Designing a minibinder against a GspE family protein from Lactobacillaceae

Target sequence: MDRPSMVIRFIYVLKQDEHILDSESMEKIQLATKLRGLMVFSGPMGSGKTTLIYEVARKLSETKMVMSIEDPVEIREHNFLQLQVNEKSGMSYQELLKNGLRNRPDVFIIGEIRDGKTAEIAIQAALSGHLVLTTVHSKSTQGVWNRIVELGVREEHLKEALTAVIYQRMIPAKVGDLKIMAEIKSFHPALKGTKKKWTERLEEWKESGQITKEVFEDFQYG

Starting binder sequence: MSEEELAEIRREFLEAFREHLERAGGNERLRRFVRDFFLLLMASLPEYFSPHAEEVREEMERLFRQ

Modelled complex:
């Protein structure tokens, strides 16, 4: 096989949206990053998980060393060490993360936790005091917990490692505009999670004219 | 794995190193972080680099000084 995996890449230049997430939710996420540990972003495909992680991490990269391990890298950032998984060359999530820990970044981004080996390393990094940002596919915050335990992580380790779970959806606010609604569940006593229920928050968006009735009906159950 | 495949992996490694240095630009802290990471990665994969590790390290030094 020639080298198509090295030559054929799609570089996506995404518009940075300074207002994609409401300020209250963003402030909670930013506080969570100061508490370190594991932060898990969850939601269906297309919910903006990578976009939001990068928005958070870009601000951190102004003063902190950020490293990402992804399969593939979707968004280019000049101030990150962004590593793409390459199983053919032995550069697995596991191998890259282990070497990254030895190099002591301030922030790890793991594109997705999909197996027990990656999950265990992410948890150990969080327990060692690192900030770890990652994604897990799930419909709920409890689903995130259950998925990680199913992958073989001990519940007591997860309890100590986890700082927050962020469930999110990309919501059409009007023609051409997209915003993220995020629900933050806290696992750290210094962090207050999202208080209002998802449906109530989305109703407020409908009543203020930010979304249509049809969008509300489509997204009201998260 | 064939020596040709191993040589290609080493070339890919060096090209990735060069690309990350270029992307870091004048950010010297990031450039050093990139260098240190790639040195650690090479050391952790002796089956890919062992008889040529010194050659790869020397090329990394040349790229870094640029």
């Amino acid at each position: 096989m020639d080298r198509p995996s090295m030559v054929i890449r799609f570089i996506y230049v995404l518009k940075q949206d300074e207002h994609i997430l409401d300020s209250e939710s963003m402030e909670k996420i930013q506080l969570a990053t100061k508490l370190r540990g594991l932060m898990v972003f969850s939601g269906p495909m297309g919910s903006g998980k990578t976009t939001l992680i990068y928005e958070v991490a870009r601000k951190l990269s102004e003063t902190k060393m950020v490293m990402s391990i992804e399969d593939p890298v979707e968004i280019r950032e000049h101030n990150f060490l962004q590593l793409q998984v390459n199983e053919k060359s032995g550069m697995s999530y596991q191998e890259l993360l282990k070497n990254g820990l030895r190099n002591r970044p301030d922030v790890f981004i793991i594109g997705e936790i999909r197996d027990g080996k990656t999950a265990e390393i992410a948890i150990q990094a969080a327990l060692s005091g690192h900030l770890v940002l990652t994604t897990v596919h799930s419909k709920s915050t409890q689903g995130v917990w259950n998925r990680i335990v199913e992958l073989g992580v001990r519940e007591e380790h997860l309890k100590e490692a986890l700082t927050a779970v962020i469930y999110q959806r990309m919501i059409p606010a009007k023609v051409g505009d997209l915003k993220i609604m995020a629900e933050i569940k806290s696992f750290h006593p210094a962090l207050k999670g999202t208080k209002k229920k998802w449906t109530e928050r989305l109703e407020e968006w409908k009543e203020s004219g930010q979304i249509t009735k049809e969008v509300f009906e489509d997204f009201q159950y998260g | 794995m064939s020596e040709e495949e191993l040589a290609e992996i080493r070339r890919e490694f060096l090209e990735a190193f060069r690309e990350h240095l270029e992307r870091a630009g004048g950010n010297e802290r990031l450039r050093r972080f990139v260098r240190d990471f790639f040195l650690l990665l090479m050391a952790s994969l002796p089956e890919y680099f062992s008889p040529h590790a010194e050659e790869v390290r020397e090329e990394m030094e040349r790229l870094f000084r640029q």

All structures are computed models of the target–binder complex, and every binding outcome is a prediction drawn from them rather than a measurement.

1. As far as binding the target goes, E19Q/D36R/L45Q is predicted to be neutral. Binder D36, in the second helix, only grazes target N103. The longer R36 lies against N103 and hydrogen bonds to it, but also brings positive charge near target R104, so gain and cost may cancel. Position 19 has no lasting contact as either residue, and Q45 rests against target E95 as the leucine does. The starting design remains the incumbent, the best design so far.

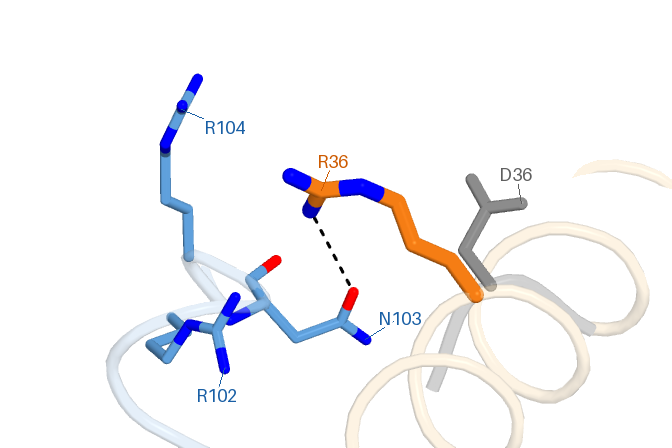
D36R beside target R102, N103 and R104, with the old side chain in gray, the new one in orange and target residues in blue. These views use one predicted model apiece and draw its polar contacts as dashes; the text follows the consensus of the predictions, so the two can differ.

2. The L6K/E12Y/L45Q variant may well bind the target more tightly than the incumbent, by prediction. In the binder's first helix, E12 scarcely reaches target R3 and N86, whereas Y12 hydrogen bonds to N86 and lies against N86, S89 and M91. Tyrosine offers both a broad ring and a polar tip, which suits this mixed surface. K6 makes no steady contact and Q45 only brushes target G90 and E95, so Y12 is the likeliest contributor, though it is not tested alone. This variant becomes the incumbent.

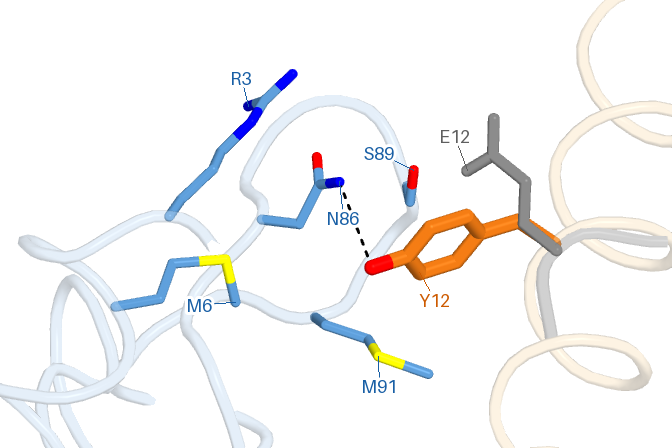
E12Y with target R3, M6, N86, S89 and M91.

3. For binding to the target, R23Y/R29H/L41P is predicted to be very harmful. The complex cannot be modeled with confidence, so only the old contacts offer clues. Binder R23 sits near target R76. Binder R29 hydrogen bonds to the backbone of target T63, leans on M65 and forms a salt bridge with D106, a reach that histidine is unlikely to match. Binder L41 covers target M91, and proline there could also distort the second helix. Blame cannot be divided among the three, and the incumbent stays.

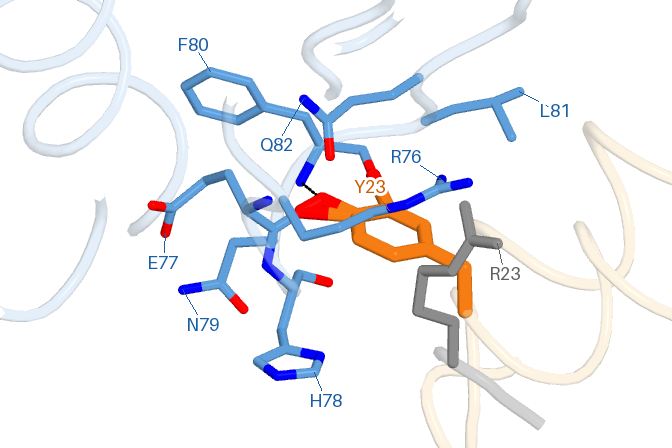
R23Y with the target stretch from R76 to Q82.

4. Where predicted binding is concerned, I9F/R29S/Q45A is strongly detrimental. Binder F9 meets target S89 just as the isoleucine does, and A45 gives up only glancing contacts. The conspicuous change is at position 29, where the short serine loses the T63 hydrogen bond and the D106 salt bridge and hardly reaches target M65. Binder S44 also loses its hydrogen bond to target E95. Removing the long, charged arginine is a plausible main cause, although it is not isolated. None of the replacements is kept.

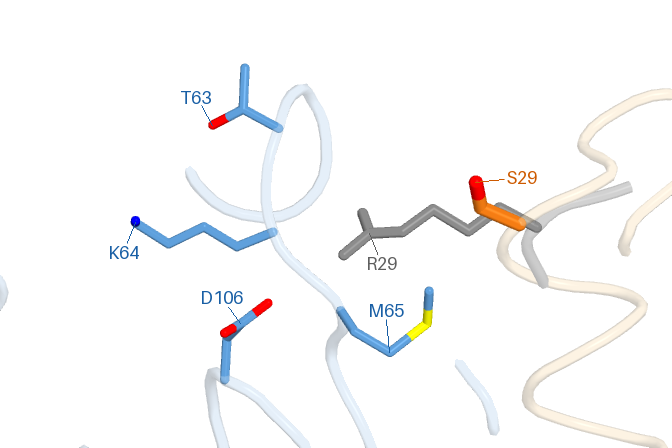
R29S with target T63, K64, M65 and D106.

5. Taken alone, the L40V variant is expected to bind the target far less tightly than the incumbent. Binder L40, in the second helix, spans target N99, R102 and N103. Valine keeps the first two but falls short of N103. The backbone hydrogen bond between binder F33 and target N103 disappears too, as does the bond from binder S44 to target E95. Leucine's extra length apparently helps seat this whole stretch, and valine's branching near the backbone is also less suited to a helix. L40 is retained.

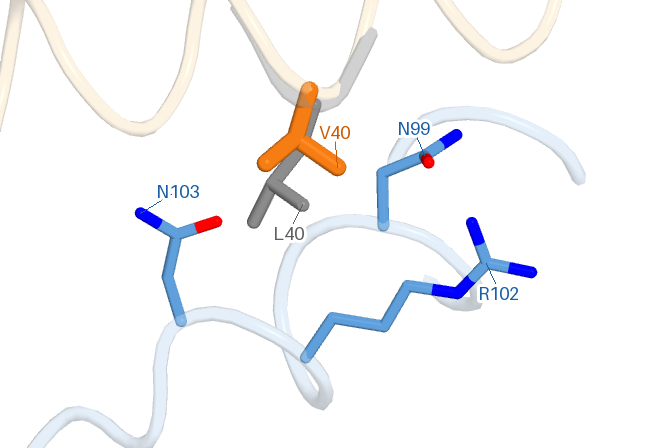
L40V with target N99, R102 and N103.

6. For binding to the target, R23E is computed to be harmful. Binder R23, in the first helix, lies close to the like-charged target R76, and glutamate turns that pairing into a salt bridge with direct side-chain contact. Meanwhile, the salt bridge between binder R29 and target D106 is lost. The local contacts look better and do not explain the decline, a reminder that complementing one nearby charge need not improve the whole interface. The incumbent is unchanged.

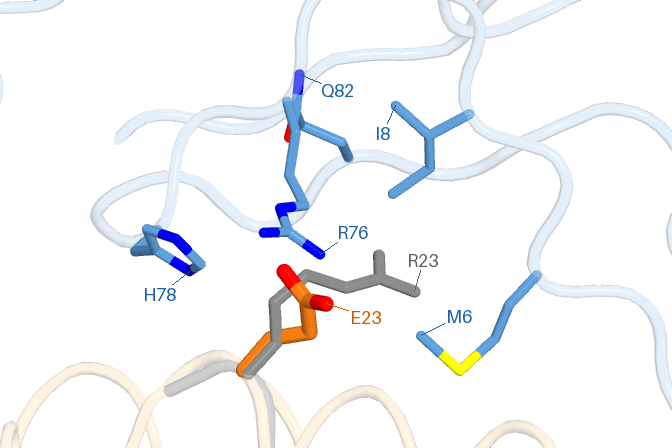
R23E with target M6, I8, R76, H78 and Q82.

7. As far as binding the target goes, F38S is predicted to be detrimental. In the incumbent, binder F38 makes only slight contact with target M91, and serine makes no steady contact at all. The larger change lies elsewhere: binder H20 loses its hydrogen bond to the backbone of target Q82, while binder R23 gains contact with target H78. The phenylalanine may help hold the binder's two helices in position, a role that its direct contacts would understate. F38 stays.

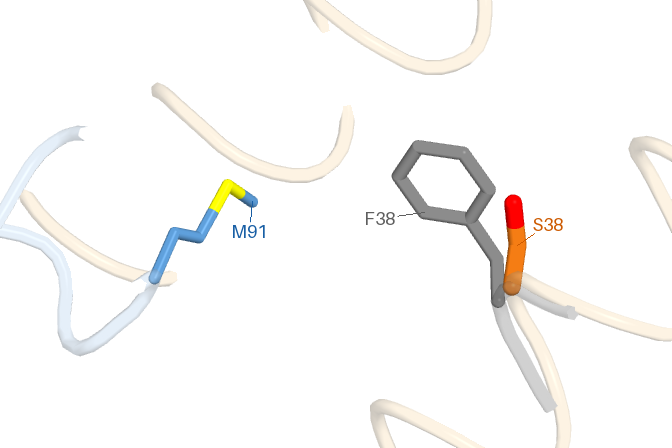
F38S beside target M91.

8. On its own, H20Q is predicted to give tighter binding than the incumbent. Binder Q20 does what the histidine does, resting on target L81 and hydrogen bonding to the backbone of Q82 in a target strand. The gains appear around it: binder R23 now contacts target H78 and hydrogen bonds to Q82, and binder V34 reaches target L81. A slimmer, more flexible amide probably preserves the backbone bond while letting its neighbors settle closer. H20Q joins the incumbent.

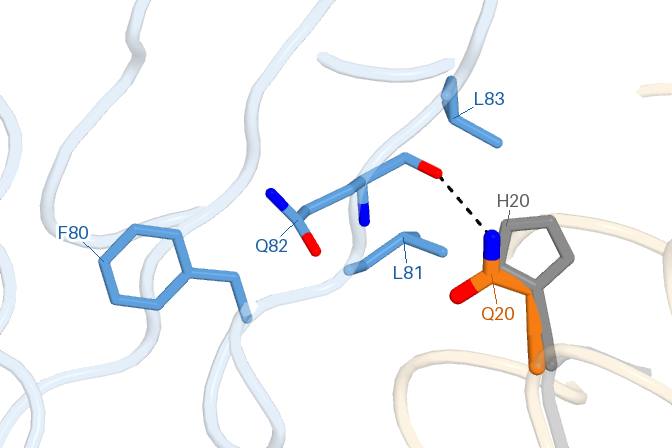
H20Q with target F80, L81, Q82 and L83.

9. For binding to the target, F13H is predicted to be inconsequential. Binder F13 just brushes target M91. Histidine makes fuller contact with M91 and adds a hydrogen bond to the backbone of target S89, while binder L41 and Q45 gain contact with target N99 and G90, respectively. These additions bring no clear benefit, perhaps because a polar ring pays for its hydrogen bond by giving up water. The incumbent keeps F13.

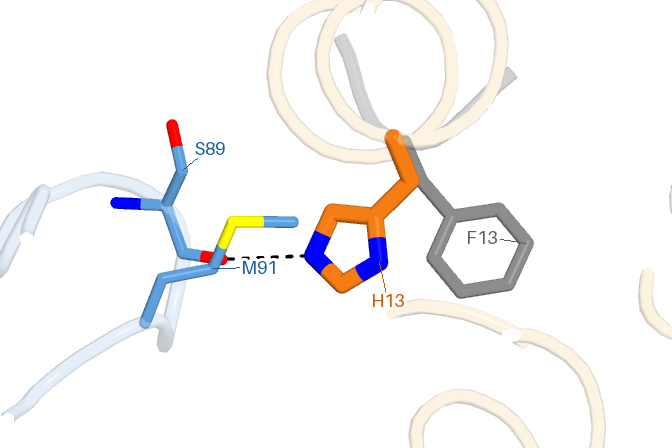
F13H with target S89 and M91.

10. In terms of modeled binding, M42R is neutral. Position 42 belongs to the binder's second helix, but neither methionine nor arginine makes lasting contact with the target. Even a change from nonpolar to charged appears to matter little at this position outside the interface. The incumbent stands.

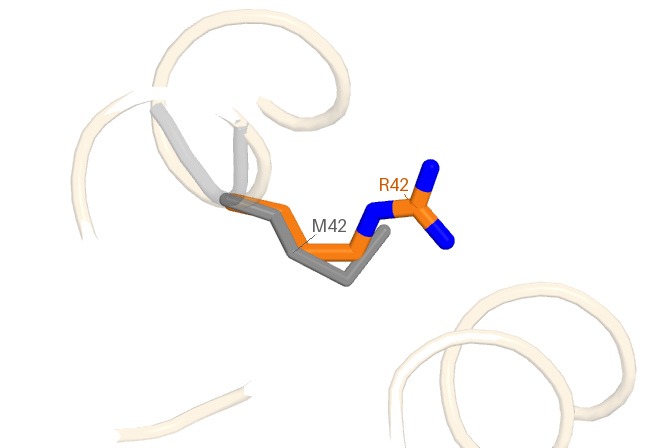
M42R, with no target residue close enough to be drawn.

11. The F37Q/L40E/L41F variant is expected to bind the target far less tightly than the incumbent, and it yields no reliable model of the complex. Binder F37 normally sits in a largely nonpolar patch formed by target M67, L81, L83, L96, N99 and G100, which glutamine is poorly suited to fill. L40E puts a charge where leucine lies along target R102 and N103, and L41F adds bulk beside target M91. Together they probably disrupt the hydrophobic center of the interface, though their separate shares are unknown. All three are discarded.

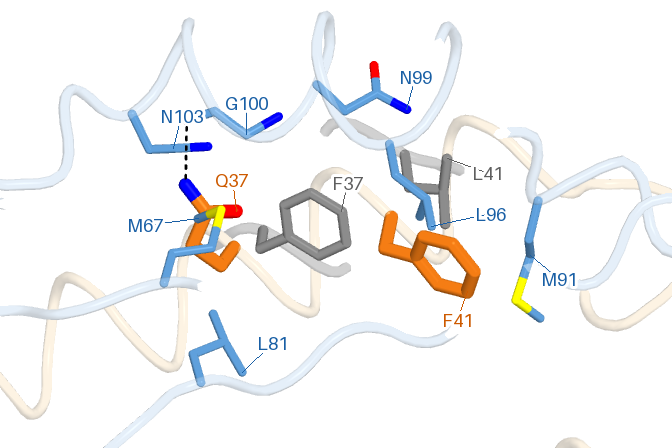
F37Q and L41F with target M67, L81, M91, L96, N99, G100 and N103.

12. For binding to the target, R23K/N27W/F33Y is computed to be very harmful, and again the binder cannot be placed with confidence. In the incumbent, binder R23 engages target E77, H78 and Q82, and binder N27, in the loop between the helices, hydrogen bonds to target N79. Binder F33 nestles among target M65, M67, L81, N103 and P105. Tryptophan may be too large for the loop site, and tyrosine's hydroxyl may be unwelcome in a mostly nonpolar pocket, but neither idea is tested separately. The incumbent is retained.

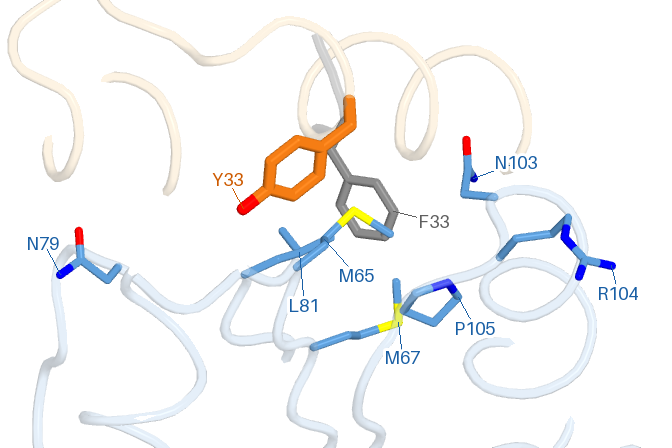
F33Y with target M65, M67, N79, L81, N103, R104 and P105.

13. As far as binding the target goes, N27S/L41S/Q45Y is predicted to be strongly detrimental. No trustworthy complex emerges, so the new contacts are unknown. Each replacement alters a residue with a defined role: binder N27 bonds to target N79, L41 covers target M91, and Q45 bonds to the backbone of target G90. The serines may be too short to stand in for the first two, and tyrosine may crowd the G90 loop. Nothing is carried forward.

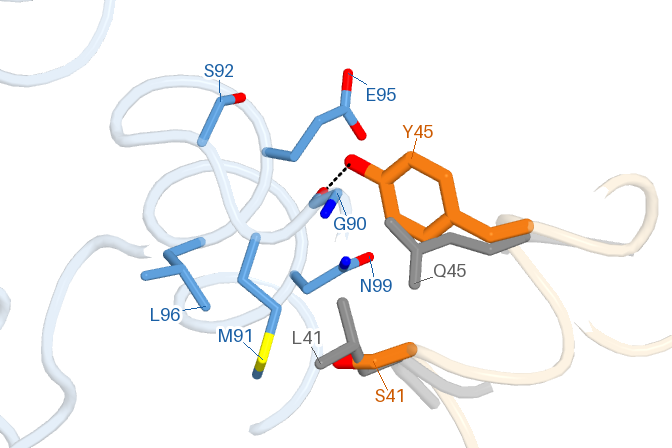
Q45Y and L41S with target G90, M91, S92, E95, L96 and N99.

14. By prediction, the A16V/R23Q/D36R variant may well bind the target more tightly than the incumbent. Binder V16 makes full contact with target M91, which alanine only skims. Binder Q23 keeps the contacts with target E77, H78 and Q82 and hydrogen bonds to the backbones of E77 and F80, without placing a charge near R76. Binder R36 lies against target N103, and binder Q20 gains contact with Q82. D36R brought no net gain in the combination of step 1, which tentatively points toward the other two replacements. All three enter the incumbent.

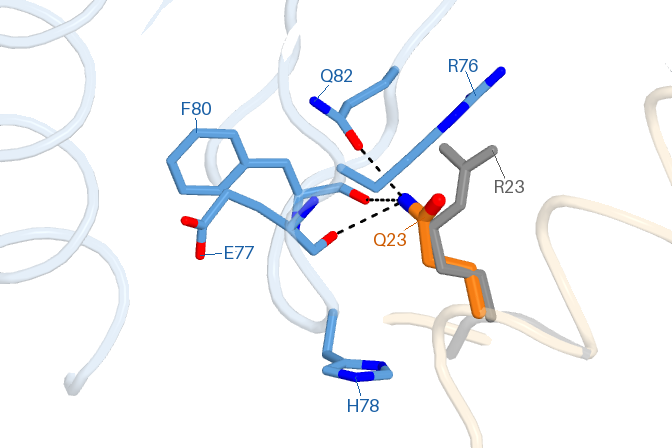
R23Q with target R76, E77, H78, F80 and Q82.

15. For binding to the target, Q23K is predicted to be inconsequential. Lysine preserves glutamine's hydrogen bonds to target Q82 and the backbones of E77 and F80. It adds contact with R76 and a backbone hydrogen bond with H78, while binder Q20 loses some contact with Q82. Since a positive charge is tolerated here, and a negative one fared worse in step 6, position 23 seems to depend more on hydrogen bonding to this target loop than on charge. Q23 stays.

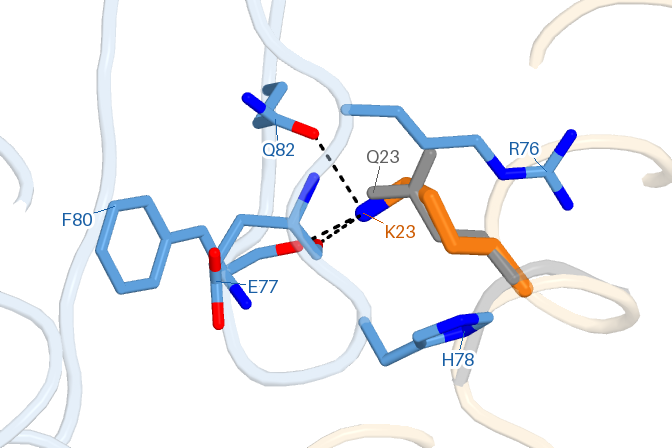
Q23K with target R76, E77, H78, F80 and Q82.

16. Where computed binding is concerned, V16A/Q23R/F33Q is strongly detrimental. Binder A16 retreats from target M91, and R23 loses glutamine's hydrogen bonds to target E77, F80 and Q82. Of the pocket that F33 fills, Q33 touches only target M65, leaving M67, L81, N103 and P105. Binder Y12 also slips away from target N86 and M91. The first two replacements restore residues that earlier incumbents carried, so losing the aromatic ring probably adds much of the damage, though F33Q is not tested alone. The incumbent holds.

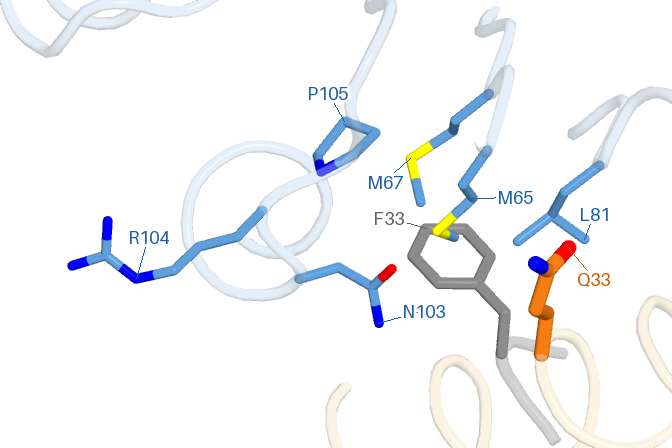
F33Q with target M65, M67, L81, N103, R104 and P105.

17. Taken alone, the R11Y variant is expected to bind the target about as tightly as the incumbent. Neither side chain at this position in the binder's first helix has a steady contact with the target. A hydrogen bond appears between binder S44 and target E95, without changing the overall outcome. A large aromatic residue evidently offers little where it has no surface to meet, and R11 is kept.

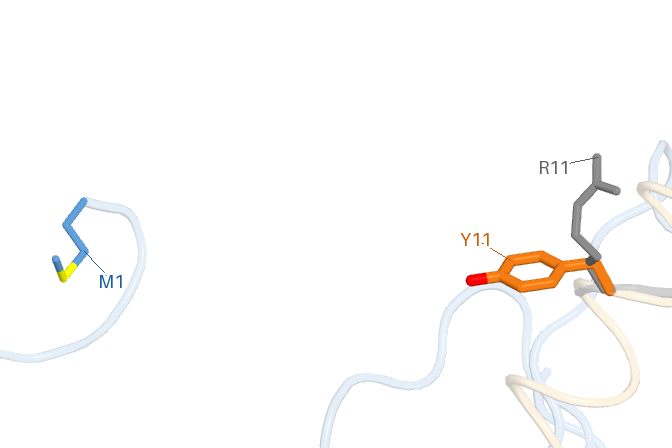
R11Y with target M1.

The best design overall is the incumbent from step 14, which carries L6K/E12Y/A16V/H20Q/R23Q/D36R/L45Q. Its interface is modeled with confidence, and it is predicted to bind far better than the starting design.

Final binder sequence: MSEEEKAEIRRYFLEVFREQLEQAGGNERLRRFVRRFFLLLMASQPEYFSPHAEEVREEMERLFRQ

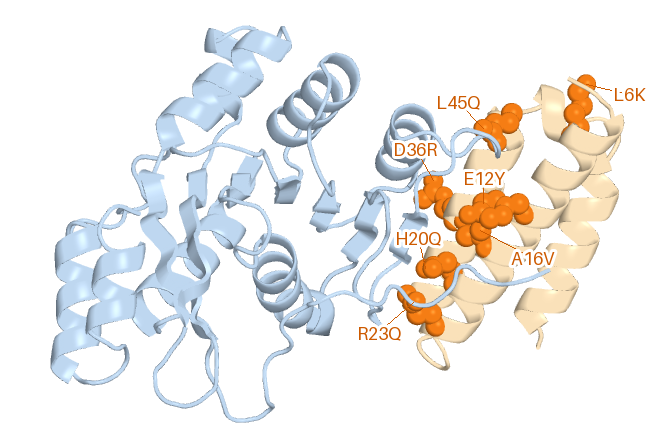
The whole final complex, with the target in pale blue, the binder in pale orange and the side chains that differ from the start as orange spheres.

Against this target, the predictions favor a nonpolar face on the binder's second helix. F33 and F37 cover the patch around target M67 and L81, L40 reaches R102 and N103, and L41 meets M91, with F38 in support. The evidence is most direct for L40 and F38, since the others are changed only in combinations.

Around that center, the predictions favor side chains that hydrogen bond as well as fit: glutamine at binder position 20 for the backbone of target Q82, and glutamine or lysine at 23 for the E77–F80 loop. The better designs also place Y12 against target N86, S89 and M91, add V16 beside M91, and retain R29 for T63 and D106 and N27 for N79. Binder positions 11 and 42 tolerate the replacements tried. The changes to avoid are shortening L40 or F38, placing glutamate at 23, and combinations that strip R29 or put polar residues or proline into the nonpolar face.